Target, an aldo/keto reductase from Carnobacteriaceae: MKQHVKMTTLLNNGQKIPLIGLGTYPLKGNSAETIVYEALKKGYRLIDTAAMYGNEEEVGRAIRRAISEGVPREEITIVTKIWKTDMGFSKTLRAFAKSYEALKLDMIDVVLIHWPDVAREKNIATWKALEEIYYSGKVRAIGVSNFSPEQLIDLLKMADIKPILNQYSCYPGQSQEQLRVFCEKENIRSMAYSPIHQGGILSDQDIQQLAEKYQKTPAQIALRWNIQRGVIPIPKTASSNRLEENFAVFDFELTDKEMALLLAKG

Starting minibinder: QNWTPEERARLQEEFRRYFREEFKEAREADGLDPDHHRGPSNFSPSERAVLAKVLDYLKANPRLFMDVESDEEFMGFSF

Co-folded model of the target and the binder:
Amino acid sequence: MKQHVKMTTLLNNGQKIPLIGLGTYPLKGNSAETIVYEALKKGYRLIDTAAMYGNEEEVGRAIRRAISEGVPREEITIVTKIWKTDMGFSKTLRAFAKSYEALKLDMIDVVLIHWPDVAREKNIATWKALEEIYYSGKVRAIGVSNFSPEQLIDLLKMADIKPILNQYSCYPGQSQEQLRVFCEKENIRSMAYSPIHQGGILSDQDIQQLAEKYQKTPAQIALRWNIQRGVIPIPKTASSNRLEENFAVFDFELTDKEMALLLAKG
Amino acid sequence: QNWTPEERARLQEEFRRYFREEFKEAREADGLDPDHHRGPSNFSPSERAVLAKVLDYLKANPRLFMDVESDEEFMGFSF
Repeated sequence: MKQHVKMTTLLNNGQKIPLIGLGTYPLKGNSAETIVYEALKKGYRLIDTAAMYGNEEEVGRAIRRAISEGVPREEITIVTKIWKTDMGFSKTLRAFAKSYEALKLDMIDVVLIHWPDVAREKNIATWKALEEIYYSGKVRAIGVSNFSPEQLIDLLKMADIKPILNQYSCYPGQSQEQLRVFCEKENIRSMAYSPIHQGGILSDQDIQQLAEKYQKTPAQIALRWNIQRGVIPIPKTASSNRLEENFAVFDFELTDKEMALLLAKG
Repeated sequence: QNWTPEERARLQEEFRRYFREEFKEAREADGLDPDHHRGPSNFSPSERAVLAKVLDYLKANPRLFMDVESDEEFMGFSF
């Protein structure tokens, strides 16, 4: 019955995106292909990659295999990113074409600027290339990663298209609350990489107590906390068991007091 | 894939000649000066259709312009 997760939220362009995804860094080769395929079979519908990860070909194969086995393409959101050395108008066009060929999908759902350059002019030139790629119909949405509020303000002054999301490191102890609030006010979706901080938060006494209370793992607490604040986590894993664990975060809810407790950690 | 430097240069120039004409025709179709492109934030609707074809071509030939740094060197004109 509920074999495919339909838990989604609305983006500023009227399209939907899943509330949780799979990060693929630093998986490569067969392990990247296998874990992405398994995630799609288990109901994941948001897959995060980047040109810099060196795994787009394997990610693309996994997606195409899942589609051939009945996963609807329109339910899948694939995210990739333009690396620092590929910034600039023409370089971005060429880097996109390389990602486009590597993934071998008719269209890419989201392309992000992976990191801002210190020079605002480089960010703007890169964004203008992404806008033209968007207008060409080859990408469904465009966004950024690791942009500060100041860098977003500078970009928004020149942008025809508002970024669909901003992806940044976000977990209990590094809440990024000022950035999150700024993005929320601008109707830019927040997406969290390193949402478990590679296990660094798992020894936190409050998180362990919440995990015990809800009969969950500390990782599930951290993921749920971001989901409830409107931040889409993209935890990575090479383990099939962790795929299921990370996905099982929709059958409980933290109270407002518990949410504030985790926010207060920093 | 295994182009000599001369073969790569020839293919790059063939690309530039072909797409220069495609952009010129696109500007004419939209009532613009066919010999005057307006830069990256000013593409017309027909020019964007040509850009989609450029992206398809680059997808099929991802290594053809690996040695190029500027828009002018890439397209034969500045965007």

All structures and outcomes here are computed, not measured, and each effect comes from comparing predicted interfaces.

Problem: Binder Lys59, in helix 2, rests against the target's Tyr100 and Glu101. What does Lys59→Ile do?

Solution: Predicted affinity increases greatly, and this variant becomes the working design. Ile59 meets target Ala97, Tyr100 and Lys138, while binder Leu51, Leu55 and Leu58 find new hydrophobic partners. A compact nonpolar side chain probably helps the helix settle.

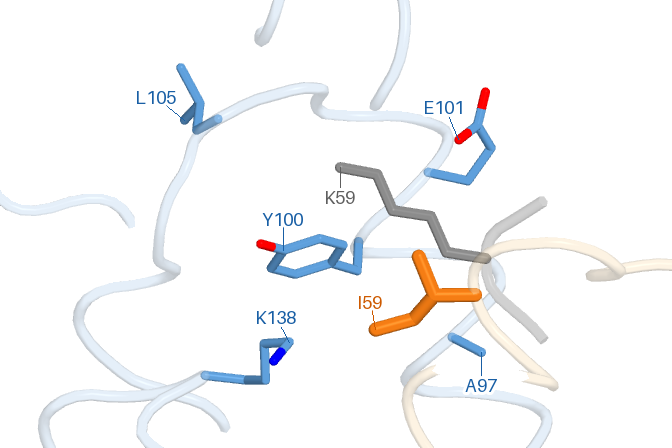
Lys59→Ile, with the old side chain gray, the new one orange, and target residues including Ala97, Tyr100 and Lys138 blue. These views use one predicted model apiece and draw its polar contacts as dashes; the description keeps to bonds found in a majority of the models.

Problem: Binder loop residue Ser41 grazes target Lys128, and Ile59 contacts target Ala97, Tyr100 and Lys138. What follows from Ser41→Trp with Ile59→Trp?

Solution: The pair is predicted to be very harmful and is dropped. Trp41 lies against target Ala125 and Lys128, but Trp59 retains only Lys138. Tryptophan may be too large at 59, though neither substitution is tested alone.

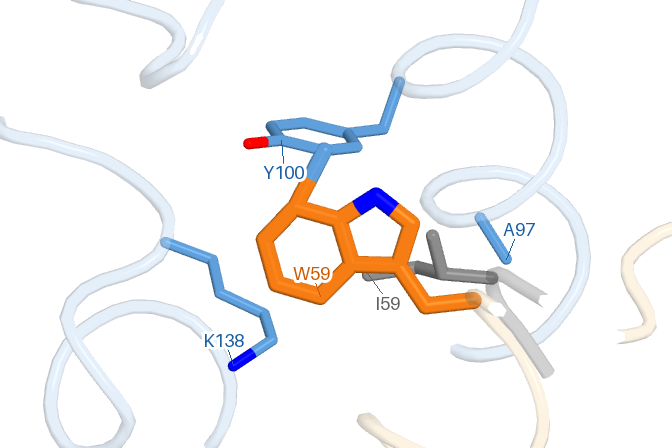
Ile59→Trp beside target Ala97, Tyr100 and Lys138.

Problem: Binder Leu55, in helix 2, sits among target Phe96, Ile133 and Lys138, while loop residue Pro62 skims target Ala97, Lys98 and Glu101. How does Leu55→Tyr with Pro62→Glu fare?

Solution: Predicted affinity decreases sharply, so the working design stands. The binder cannot be placed reliably, leaving no contacts to interpret. Tyrosine might crowd the site, or losing proline might loosen the loop.

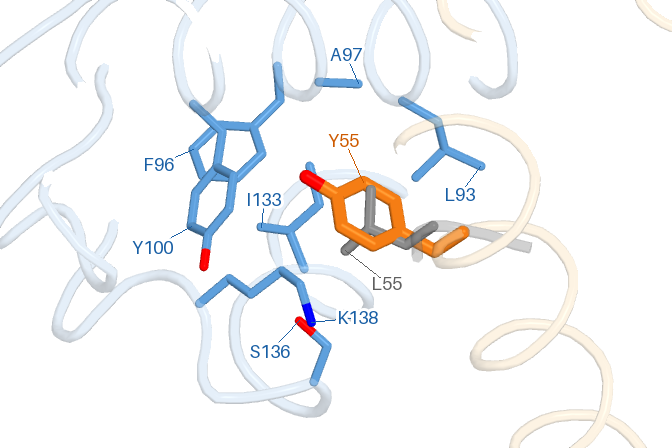
Leu55→Tyr among target Phe96, Ile133 and Lys138.

Problem: Binder Met75, in helix 3, has no consistent contact with the target. Does Met75→Phe matter?

Solution: It is predicted to be helpful, and joins Ile59 in the working design. Phe75 reaches target Phe89. A rigid aromatic ring plausibly holds against this hydrophobic residue more steadily than flexible methionine.

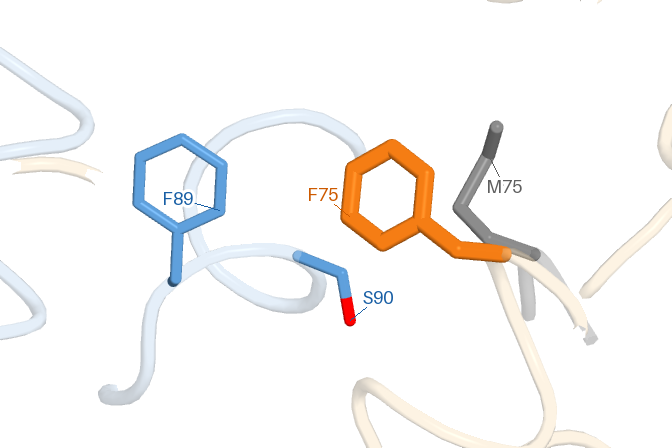
Met75→Phe near target Phe89 and Ser90.

Problem: In binder helix 2, Leu51 touches target Phe89 and Glu132. What happens with Leu51→Phe?

Solution: Leucine stays, because predicted affinity decreases greatly. Phe51 keeps both partners and adds target Leu93, but other contacts go, including binder Phe43 with target Phe89 and binder Leu58 with target Arg94. The ring may gain its place by displacing the surrounding interface.

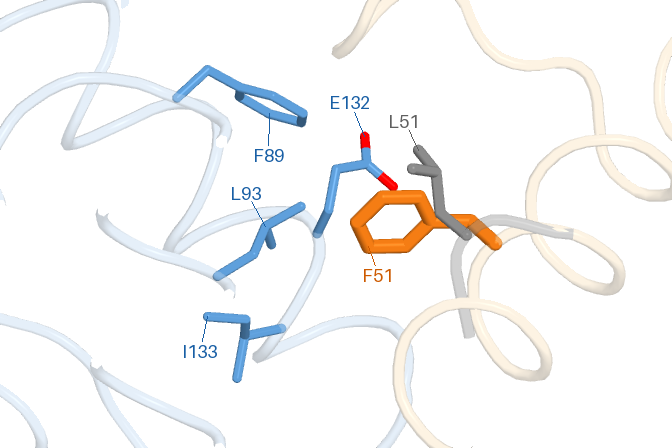
Leu51→Phe with target Phe89, Leu93 and Glu132.

Problem: Binder Phe74, in helix 3, lies against target Ser90 and Arg94. What is the effect of Phe74→Tyr?

Solution: The substitution is predicted to be very harmful and is not kept. Tyr74 retains both contacts and adds a hydrogen bond to Arg94, yet binder Leu58, Phe65 and Val68 all lose their packing against that arginine. The hydroxyl may draw Arg94 out of a position that serves several binder residues.

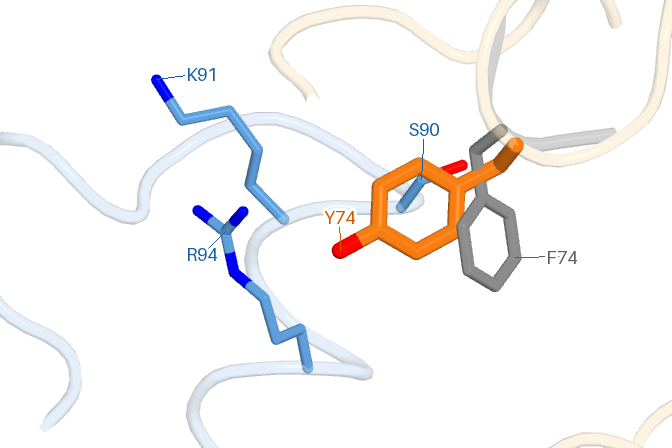
Phe74→Tyr beside target Ser90, Lys91 and Arg94.

Problem: Binder Arg48, in helix 2, contacts target Tyr135 and forms a salt bridge with Glu132, while binder Phe74 covers target Ser90 and Arg94. What do Arg48→Val and Phe74→Arg do together?

Solution: Predicted affinity decreases steeply, and neither is retained. Val48 scarcely reaches Glu132, and Arg74 finds no stable partner. Losing the charge pair, the aromatic packing or both could account for the result.

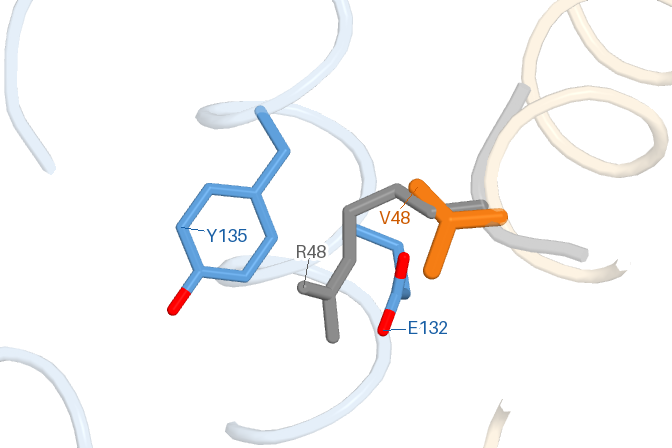
Arg48→Val opposite target Glu132 and Tyr135.

Problem: Binder Leu51 touches both the aromatic Phe89 and the acidic Glu132 of the target. How does Leu51→Arg fare?

Solution: A large decrease in predicted affinity leaves the working design unchanged. Arg51 touches Glu132 without forming a salt bridge and loses Phe89, while binder Arg48 loses its packing against Glu132. With phenylalanine also disfavored, the position seems to suit a nonpolar side chain of moderate size.

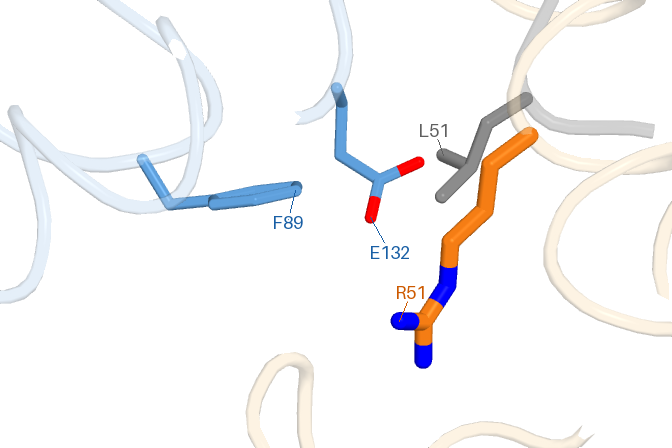
Leu51→Arg with target Phe89 and Glu132.

Problem: Binder Asp71, in helix 3, hydrogen bonds to the backbone and side chain of target Ser90. What comes of Asp71→Tyr?

Solution: It is predicted to be very harmful, so aspartate remains. Tyr71 leans on target Phe89 but gives up the Ser90 bonds, and packing around target Arg94 thins. An aromatic contact apparently cannot replace this polar anchor.

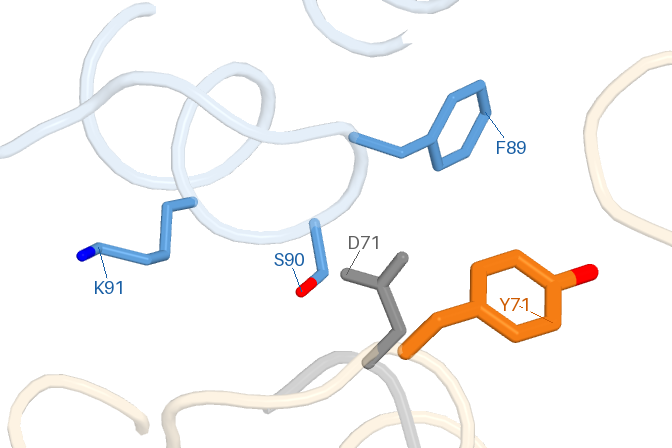
Asp71→Tyr near target Phe89, Ser90 and Lys91.

Problem: Asp71→Leu replaces the binder's hydrogen bond partner for target Ser90 with a nonpolar residue of similar shape. What is the result?

Solution: Predicted affinity decreases greatly, and the variant is set aside. Leu71 touches Ser90, but its side chain cannot hydrogen bond, and a new bond from binder Glu72 to Ser90 does not compensate. Both replacements at 71 suggest that the carboxylate itself matters.

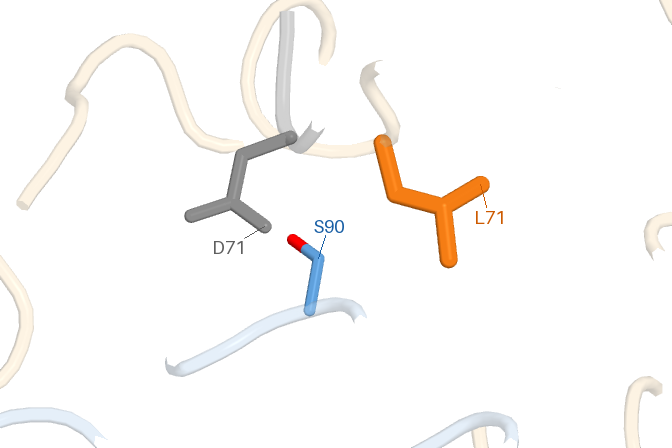
Asp71→Leu at target Ser90, with the old binder overlaid on the new pose.

Problem: Binder Leu51 contacts target Phe89 and Glu132, and binder Ile59 contacts target Ala97, Tyr100 and Lys138. What if Leu51→Tyr and Ile59→Phe are combined?

Solution: The combination is predicted to be highly harmful and is discarded. No dependable arrangement of the complex emerges. Two larger rings may overfill this face of helix 2, but their effects cannot be separated.

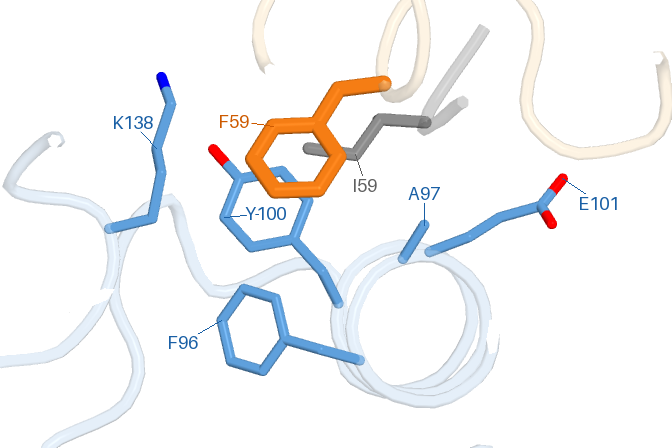
Ile59→Phe near target Ala97, Tyr100 and Lys138.

Problem: Binder loop residue Val68 nestles against target Arg94 and also makes a backbone hydrogen bond with it. What does Val68→Gln change?

Solution: Predicted affinity decreases, so valine is kept. Gln68 preserves the backbone bond but loses the packing. Valine's short, branched side chain probably fits against the arginine better than a longer polar one.

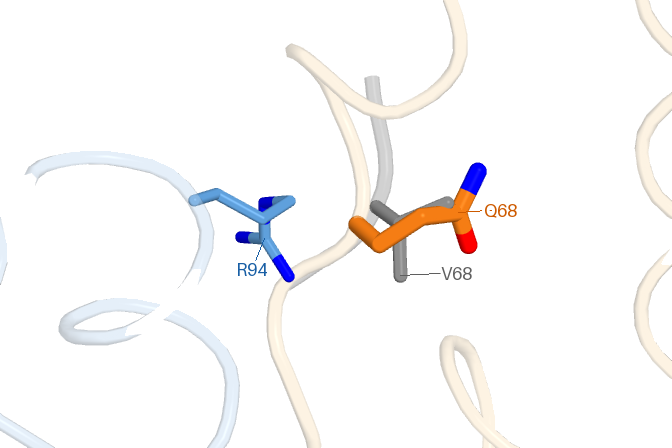
Val68→Gln beside target Arg94.

Problem: In binder helix 2, Leu55 touches target Phe96 and Ile133, and Leu58 touches target Leu93 and Arg94. How do Leu55→Tyr and Leu58→Tyr fare together?

Solution: Both leucines stay, as predicted affinity decreases sharply. The binder's placement is too uncertain to assign contacts. Both variants containing Tyr55 behave this way, which hints at crowding there, although each carries a second substitution.

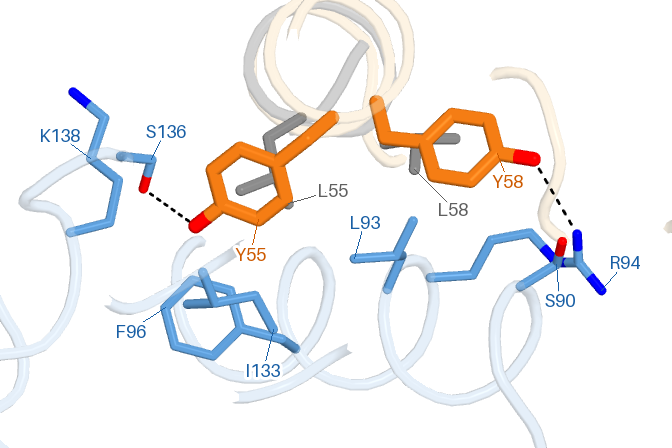
Leu55→Tyr and Leu58→Tyr with target Leu93, Arg94, Phe96 and Ile133.

Problem: Binder Val68 holds target Arg94, and binder Asp71 hydrogen bonds to target Ser90. What follows from Val68→Ala with Asp71→Tyr?

Solution: The pair is predicted to be very harmful and is not adopted. Ala68 keeps only the backbone bond, and Tyr71 again exchanges Ser90 for target Phe89. Asp71→Tyr alone is already very costly, so alanine's share is unclear.

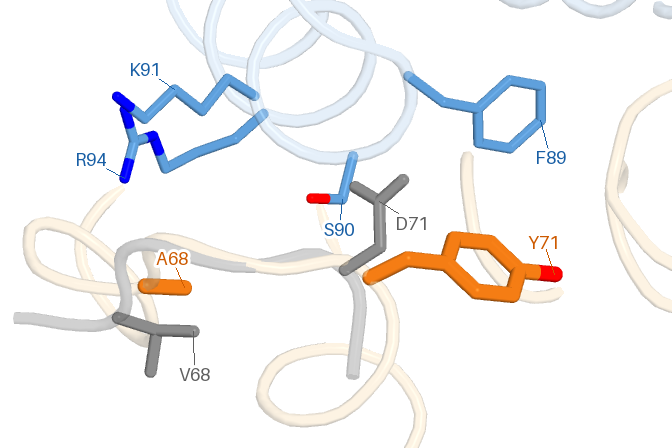
Val68→Ala and Asp71→Tyr near target Phe89, Ser90 and Arg94.

Problem: In the binder's loops, Ser41 brushes target Lys128 and Met158, while Arg63 has no lasting target contact. What do Ser41→Gly and Arg63→Gly do?

Solution: Predicted affinity increases, and both enter the working design. Gly41 only grazes Lys128, Gly63 gains no partner, and binder Phe43 and Phe79 lose contact with target Glu132 and Phe89, respectively. The contacts do not explain the gain. Glycine might relieve loop strain, but neither substitution can be credited alone.

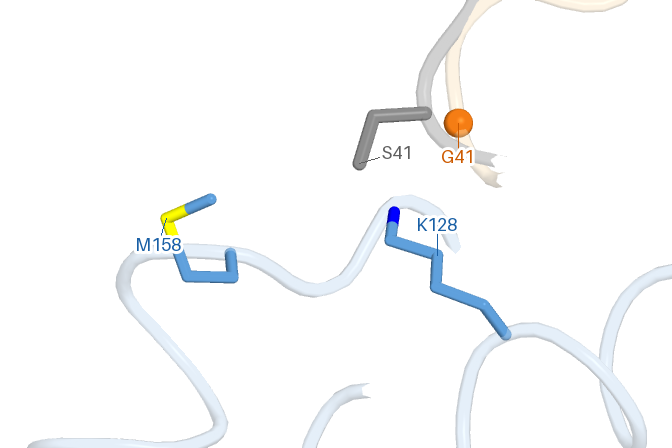
Ser41→Gly near target Lys128 and Met158.

Problem: Binder loop residues Phe43 and Val68 lie against target Phe89 and Arg94, respectively. What happens with Phe43→Leu and Val68→Asp?

Solution: Together they are predicted to be harmful, and the working design stands. Leu43 touches target Glu132 instead of Phe89. Asp68 loses Arg94 and hardly reaches target Lys91. Binder Glu69 gains a backbone bond to Arg94 but loses its salt bridge with Lys91, and binder Phe65 loses its backbone bond to Arg94. The loop appears to rearrange, though either substitution could contribute to the loss.

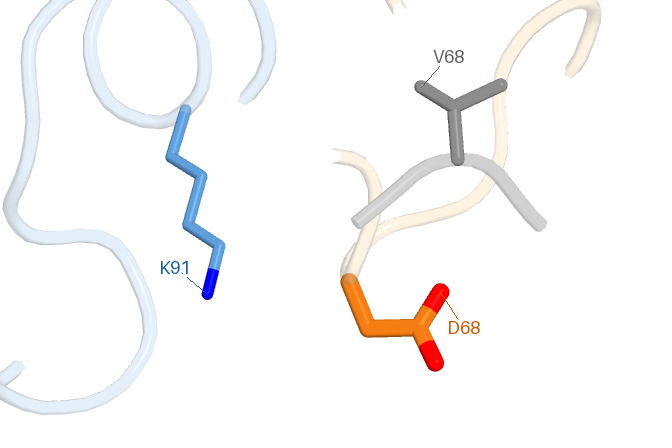
Val68→Asp near target Lys91, with the old binder overlaid on the new pose.

The best design overall carries Ser41→Gly, Lys59→Ile, Arg63→Gly and Met75→Phe. Its predicted affinity is far above that of the start, and its interface is modelled with confidence.

Final sequence: QNWTPEERARLQEEFRRYFREEFKEAREADGLDPDHHRGPGNFSPSERAVLAKVLDYLIANPGLFMDVESDEEFFGFSF

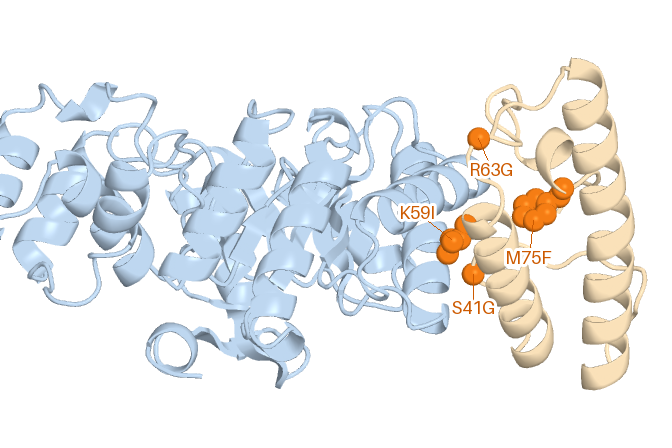
The final complex, with the target pale blue, the binder pale orange and the side chains that differ from the start as orange spheres.

Against this target, the predictions favor medium-sized aliphatic side chains along binder helix 2. Leu51, Leu55, Leu58 and Ile59 cover the target's Phe89, Leu93, Phe96, Ala97, Tyr100 and Ile133, flanked by salt bridges from binder Arg48 to target Glu132 and from binder Asp56 to target Lys138.

They also favor phenylalanine at binder position 75, joining Pro40 and Phe43 around target Phe89, and aspartate at 71 to hydrogen bond with target Ser90. Target Arg94 is best served by nonpolar packing from binder Leu58, Phe65, Val68 and Phe74 together with backbone hydrogen bonds, while binder Glu69 pairs with target Lys91 nearby. Glycines at binder positions 41 and 63 are favored as a pair.

The predictions argue against larger aromatic residues on the contact face of helix 2, arginine at 51, polar side chains at 68, a hydroxyl on the ring at 74, and hydrophobic replacements for Asp71. A new contact seems worthwhile only when the surrounding interface can accommodate it.